Side-chain swaps in a nanobody designed against a Moraxella plasmid stabilization protein

The target was plasmid stabilization protein from Moraxella.

Target sequence: MNNITYTVVYEPRVLDALTEISFYYAEKGGQELADKMFDNIVMQLDKLEFMPFGCQKTDFCEDIRRMVIKTPPYLAYYTVVETQVRILELIHASKDQDLIRQKYENF

Starting nanobody, numbered sequentially along the chain: QVQLQESGGGLVQPGGSLRLSCAASGSLFSISAMGWYRQAPGKQREPVAISLASGRLKYAEPVKGRFTISRDNAQNKVYLQMNSLKPEDTAVYYCWLFSPRSVRYSWGQGTQVTVSS

Modelled complex:
Amino acid sequence: MNNITYTVVYEPRVLDALTEISFYYAEKGGQELADKMFDNIVMQLDKLEFMPFGCQKTDFCEDIRRMVIKTPPYLAYYTVVETQVRILELIHASKDQDLIRQKYENF
Amino acid sequence: QVQLQESGGGLVQPGGSLRLSCAASGSLFSISAMGWYRQAPGKQREPVAISLASGRLKYAEPVKGRFTISRDNAQNKVYLQMNSLKPEDTAVYYCWLFSPRSVRYSWGQGTQVTVSS
Repeated sequence: MNNITYTVVYEPRVLDALTEISFYYAEKGGQELADKMFDNIVMQLDKLEFMPFGCQKTDFCEDIRRMVIKTPPYLAYYTVVETQVRILELIHASKDQDLIRQKYENF
Repeated sequence: QVQLQESGGGLVQPGGSLRLSCAASGSLFSISAMGWYRQAPGKQREPVAISLASGRLKYAEPVKGRFTISRDNAQNKVYLQMNSLKPEDTAVYYCWLFSPRSVRYSWGQGTQVTVSS
């Protein structure tokens, strides 16, 4: 078994995405909804501290994996480097993923 | 621990202006998202204006064109210039900071803004 402890770290653009998501839900349904959606996303990402290799690899980069978050419907792209799980992107599930593919195809 | 202190609230007539200031502590101020939320009596706290870590700005629809957020990273301050104030802008205004290292919000104590004729 592994005794390695992983730490989830966020790229700055992901922190801005989280802020924008919270802003969006607060305008749509109030701050309580925004807090719930924020907490759900962070709780899903925190699972990667224990299961960093559980999500499917992307087809464009072996070192990048994708987590599907259903509520709210988002995709988190991440990589594992040493003992860090680095969250690279957080995008709405309906958004065109070709931009992510282009950005990371030579990662 | 991050501490946030708001100032600049007060009583103003409709059509008037106020400028809110928020002083923050911490060396990571420039890479944090910061902004302003407000809470009117009987309502949930709602966003007003946010300065993202990237430098992008976002405004809630009711305040677009009337309010301007700005920051001074050298002084660890964020400002909210409020023009063309309306009675519906009456609320307690809270400074807010999202810390990247703890993935945690920090809130100020709030400053009262009252718009009344």

The structures and outcomes described here were all computed, and none was measured.

The first step swapped Y to E at position 105, in CDR3, and the modelled interface deteriorated sharply. Y105 had hydrogen-bonded to target S22 and rested against target F38. The glutamate did neither and lay near target D35, so the loss probably combined forfeited aromatic packing with repulsion between acids. The starting design remained the template, the best design so far and the base for the next swap.

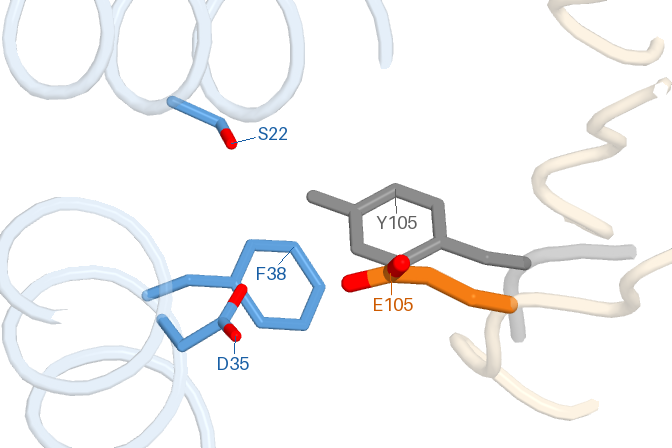
Y to E at position 105, with the old side chain in gray, the new one in orange and target S22, D35 and F38 in blue. The close-ups each come from a single predicted structure, whose polar contacts are dashed; the text goes by what most predictions agree on, which may be fewer bonds.

Swapping R to D at position 56, in CDR2, left predicted affinity about the same. R56 had formed a salt bridge with target E20, whereas the aspartate made no lasting contact. The bridge apparently contributed little, as is common for exposed ion pairs, and the template was unchanged.

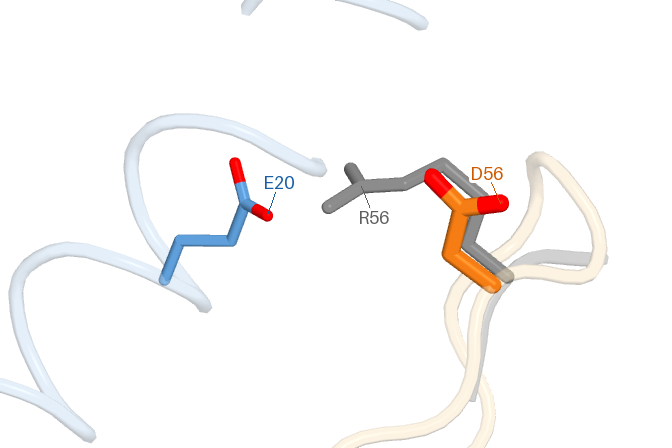
R to D at position 56, shown with target E20.

With A to P at position 33, in CDR1, the modelled interface improved. The alanine had only grazed target D16 and T19; the proline ring lay against both and against L15, plausibly filling space along this helix. Nearby, binder V103 reached target V42 and binder Y105 moved its hydrogen bond from S22 to T19, while framework Q44 lost touch with target E32. This design became the template.

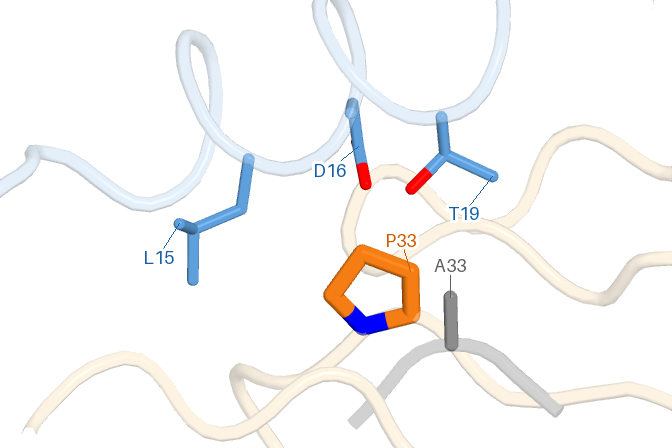
A to P at position 33, shown with target L15, D16 and T19.

The next step paired P to D at position 33 with L to Y at position 52, and came out far behind in the prediction. D33 hydrogen-bonded to target T19 but gave up L15 and placed a negative charge beside target D16. Y52, in CDR2, kept the leucine's contacts with D16 and T19 and hydrogen-bonded to E20. The backbone of binder A53 and S54, however, lost its hydrogen bonds to D16. Repulsion or added bulk may have disturbed the loop, but the swaps could not be separated, and neither was kept.

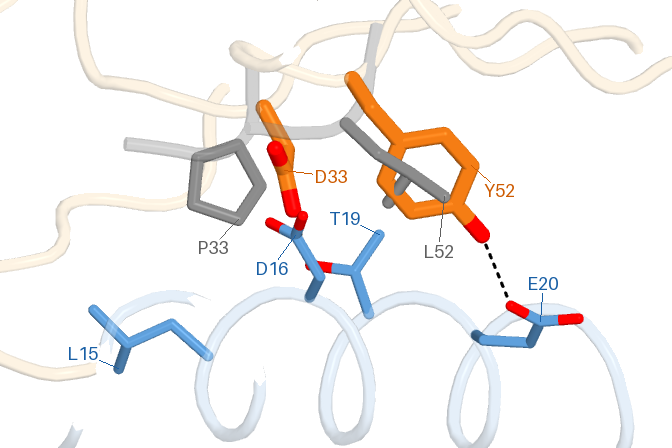
P to D at position 33 and L to Y at position 52, shown with target L15, D16, T19 and E20.

Y to F at position 105 made no appreciable difference to the prediction. Removing the hydroxyl ended the hydrogen bond to target T19, while the ring stayed against F38. Read alongside the glutamate result, this suggested that the ring was the useful part of the side chain. The template kept its tyrosine.

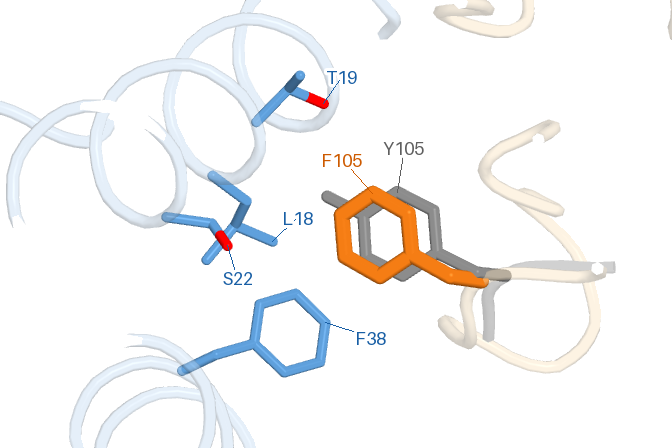
Y to F at position 105, shown with target L18, T19, S22 and F38.

After R to Y at position 101, in CDR3, predicted affinity held steady. Neither side chain engaged the target consistently. Binder Q44 regained a hydrogen bond to the backbone of target E32, and binder Y105 lost its bond to T19. The swap was not adopted at this step.

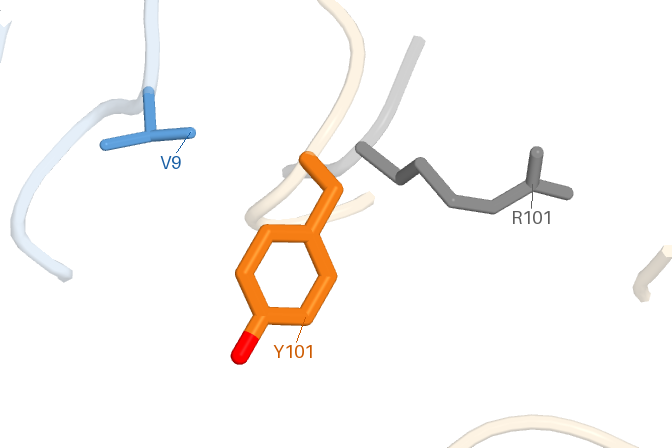
R to Y at position 101, shown with target V9.

Combining L to H at position 52 with A to D at position 53 decreased predicted affinity greatly. H52 still touched target D16 and E20 and formed hydrogen bonds to T19 and E20. D53 kept the backbone bond to D16 and reached target P12, but its carboxylate sat near that of D16. The new hydrogen bonds may not have repaid the cost of repulsion and of burying polar groups. Neither swap was isolated, and both were discarded.

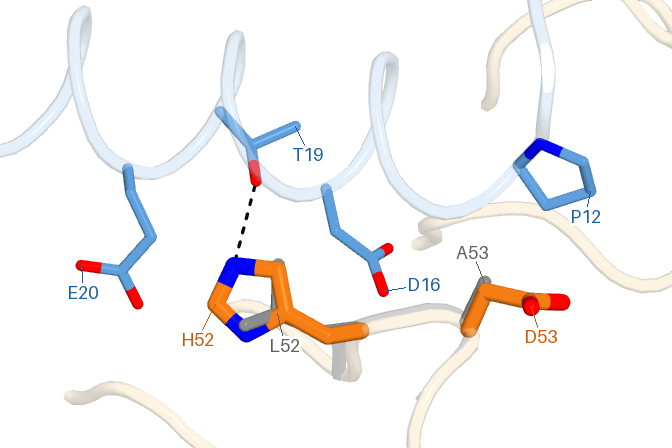
L to H at position 52 and A to D at position 53, shown with target P12, D16, T19 and E20.

A step joining F to L at position 98 with Y to F at position 105, both in CDR3, came out ahead in the prediction. F98 had touched target L15, L18 and F38, and the leucine retained L15 and F38. F105 stayed against F38 without the bond to T19, and binder V103 lost target V42. Since F105 alone had been neutral on the same template, the gain pointed to L98, alone or in concert with it. The contacts did not explain the gain, although an aliphatic chain may fit this hydrophobic patch more easily than a ring. Both swaps entered the template.

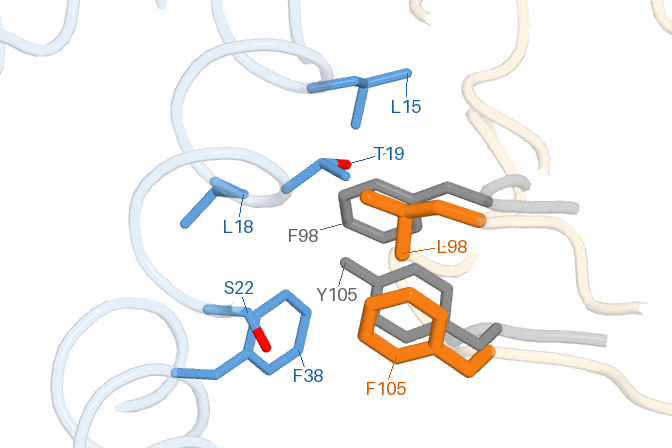
F to L at position 98 and Y to F at position 105, shown with target L15, L18, T19, S22 and F38.

The modelled interface was essentially unchanged by I to L at position 31, in CDR1. Both isomers rested against target P12, which appeared indifferent to where the side chain branched. The template retained I31.

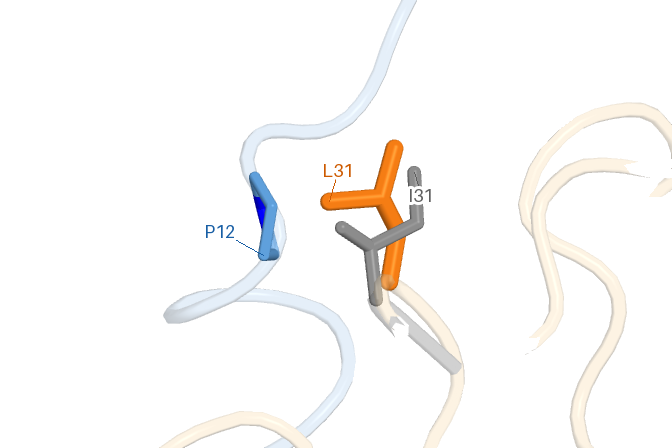
I to L at position 31, shown with target P12.

When L to Y at position 98 was combined with V to Q at position 103, predicted affinity decreased. Y98 touched target L15 and Y10 but no longer F38. Q103 exchanged the valine's contact with Y10, on a target strand, for a hydrogen bond to the backbone of V8, and binder P100 lost contact with L15. Either swap could have been responsible, since both brought polar groups to a largely hydrophobic surface. Neither was retained.

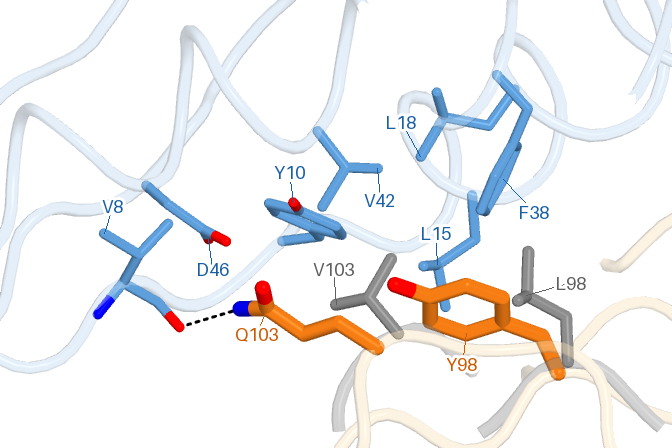
L to Y at position 98 and V to Q at position 103, shown with target residues including V8, Y10, L15 and F38.

A to L at position 53, together with R to Y at position 101, increased predicted affinity. L53 preserved the backbone hydrogen bond to target D16 and added nonpolar contact with P12 and L15. Elsewhere, the backbone of binder E61 bonded to target E27, while binder S54 lost its side-chain bond to D16 and binder P100 drew back from L15. Y101 again had no stable partner and had been neutral on an earlier template, making L53 the likelier source of the gain. Both swaps were carried forward.

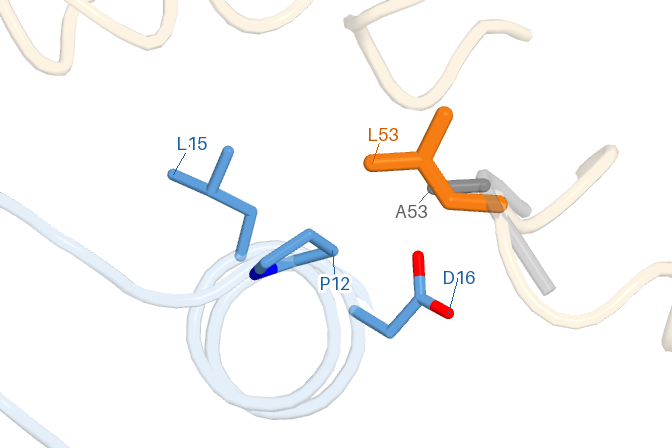
A to L at position 53, shown with target P12, L15 and D16.

Swapping I to P at position 31 and S to D at position 54 gave a design level with the template in the prediction. I31 by then only brushed target L15, and the proline made no regular contact. D54 kept the backbone bond to target D16 despite bringing a negative charge near it, and framework R45 lost a salt bridge with target D35. An acid near D16 was therefore not always costly, perhaps because this one could face solvent. The template stayed as it was.

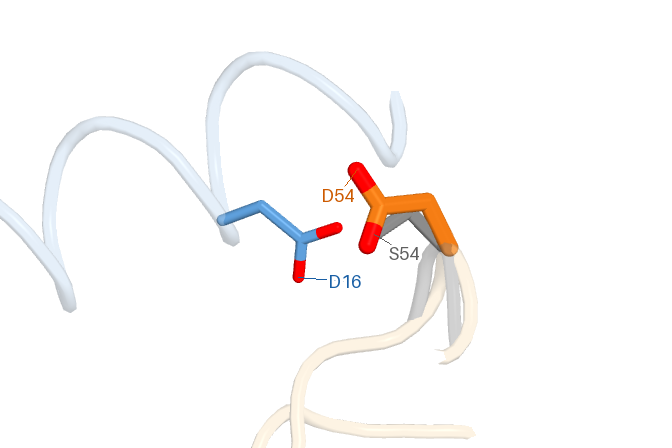
S to D at position 54, shown with target D16.

Predicted affinity hardly moved with I to S at position 50 and K to I at position 58, both in CDR2. The serine largely gave up the contacts of I50 with target T19 and F23. I58 lost the lysine's salt bridge with E20 but lay against E20 and F23, possibly making up for the smaller residue at 50. The pair was not taken up.

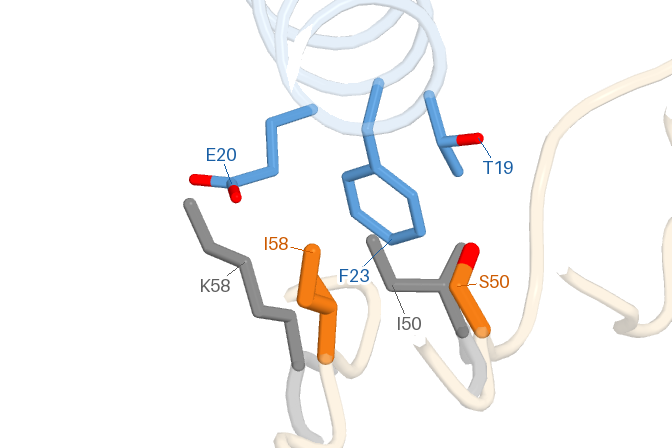
I to S at position 50 and K to I at position 58, shown with target T19, E20 and F23.

L to V at position 53 was likewise neutral in the prediction. The valine kept target P12 and the backbone bond to D16, and leaned on D16 in place of L15. A shorter branched hydrophobic side chain thus seemed sufficient, although L53 remained in the template.

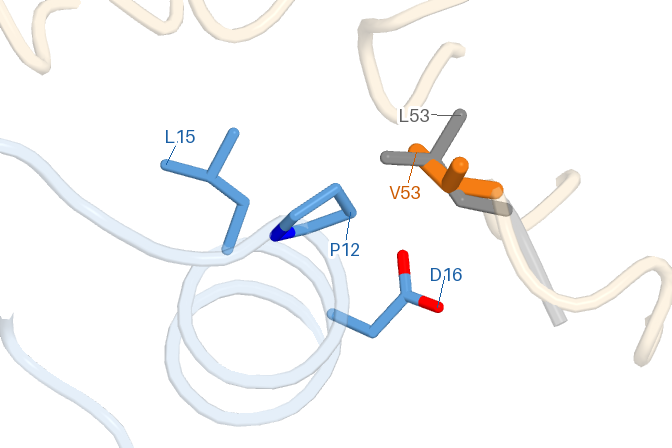
L to V at position 53, shown with target P12, L15 and D16.

With I to A at position 50 and S to N at position 54, the modelled interface neither improved nor deteriorated. A50 still touched target F23 but not T19, which binder P33 also lost, and binder E61 lost its bond to target E27. N54 maintained the backbone bond to D16, as serine and aspartate had, suggesting that the main chain mattered most there. Neither swap was kept.

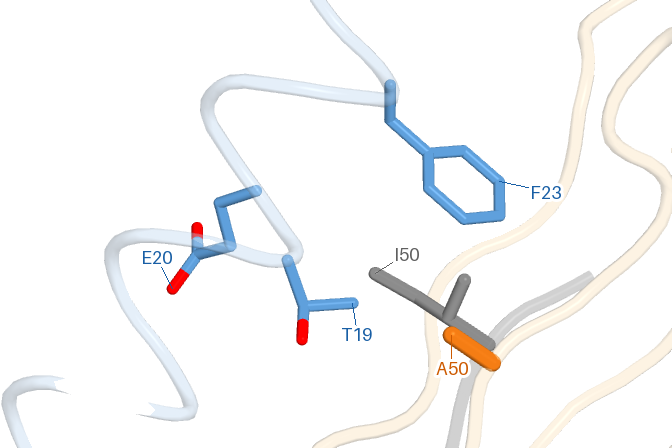
I to A at position 50, shown with target T19, E20 and F23.

R to K at position 56 with R to H at position 104 left the prediction much as before. K56 reproduced the salt bridge with target E20. In CDR3, R104 had only skimmed target V42, so little was lost when the histidine found no partner. The template kept both arginines.

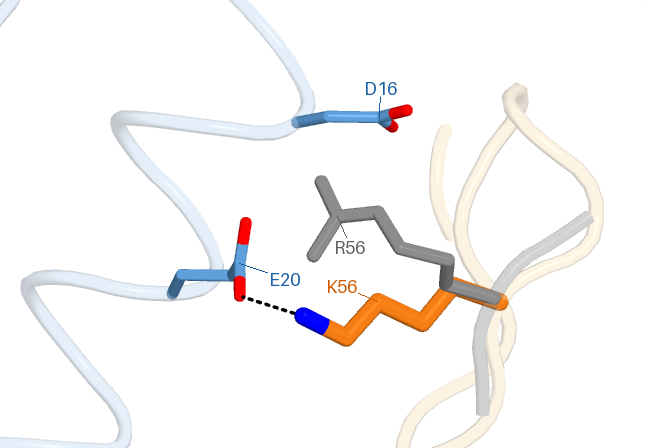
R to K at position 56, shown with target D16 and E20.

Swapping L to M at position 98 produced no clear change in predicted affinity. The methionine kept target L15 and F38 and extended to L18 and T19, while binder V103 also reached L18. The broader contact brought no advantage, but it supported the inference that aliphatic chains suit this patch. L98 stayed in place.

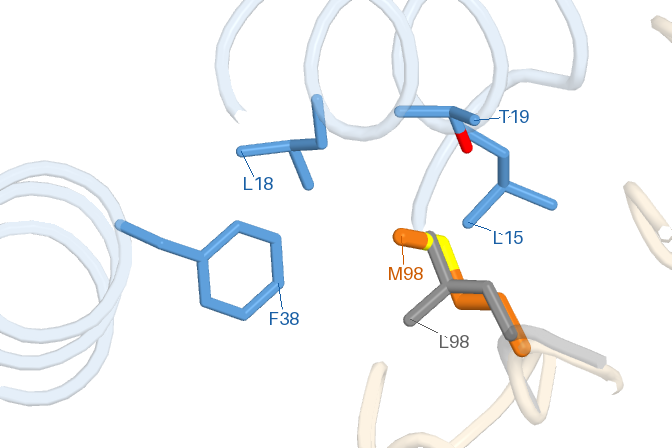
L to M at position 98, shown with target L15, L18, T19 and F38.

The modelled interface deteriorated with L to N at position 53 and P to V at position 100. N53 added hydrogen bonds to target D16 and the backbone of P12 but lost L15, which V100 in CDR3 now touched more firmly than the proline had. Binder E61 lost its bond to target E27. A polar amide may have been a poor substitute for leucine, though removing a proline could also have loosened CDR3. Both swaps were dropped.

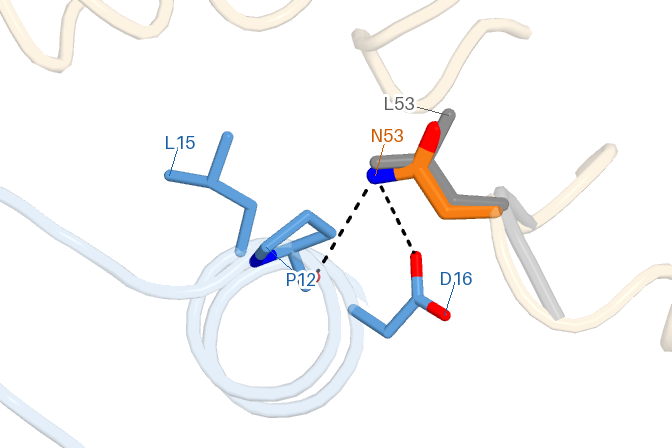
L to N at position 53, shown with target P12, L15 and D16.

R to N at position 56 combined with Y to G at position 59 came out about even in the prediction. N56 lost the salt bridge with target E20, again without evident cost. Y59, in CDR2, had been only marginally in contact with target F23 and E27, and the glycine still grazed F23. The template was retained.

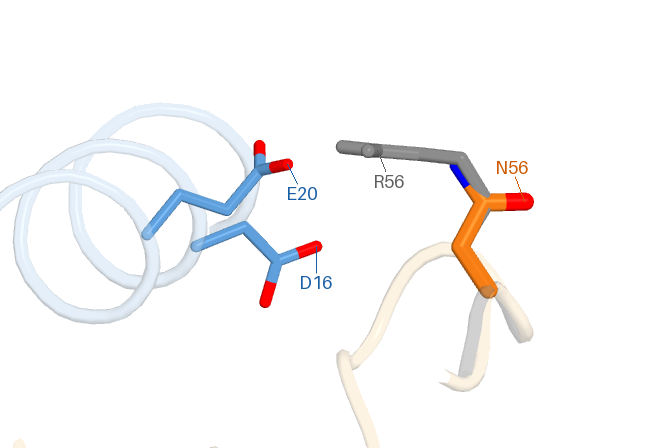
R to N at position 56, shown with target D16 and E20.

The best design overall carried A to P at position 33, A to L at 53, F to L at 98, R to Y at 101 and Y to F at 105. It came out far ahead of the start in the prediction, with a confidently modelled interface.

Final nanobody: QVQLQESGGGLVQPGGSLRLSCAASGSLFSISPMGWYRQAPGKQREPVAISLLSGRLKYAEPVKGRFTISRDNAQNKVYLQMNSLKPEDTAVYYCWLLSPYSVRFSWGQGTQVTVSS

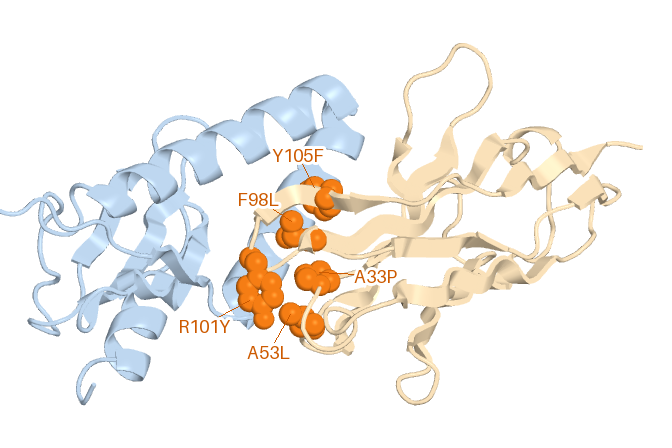
The final complex, with the target in pale blue, the binder in pale orange and side chains that differ from the start as orange spheres.

For this target, the predictions favored nonpolar coverage of the helical face from P12 to F23 and of nearby F38. On the binder, this meant proline at 33 against target L15 and T19, leucine or valine at 53 against P12, leucine or methionine at 98 against L15 and F38, and an aromatic ring at 105 against F38. Binder L52 and V103 were best left alone, although each was replaced only in combination. The backbone at 53 and 54 held target D16. Binder P47 against target F23 and A26, and W96 against T19, completed the surface but were never varied.

Binder positions 31, 50, 54, 56, 58, 59, 101 and 104 tolerated the swaps tried, and salt bridges to target E20 appeared dispensable when removed singly. The predictions argued against an acid at 105, near target D35, and, on the evidence of paired swaps, against acids at 33 or 53, near target D16. They also disfavored trading hydrophobic side chains at 52, 53, 98 or 103 for more polar ones, even where new hydrogen bonds formed.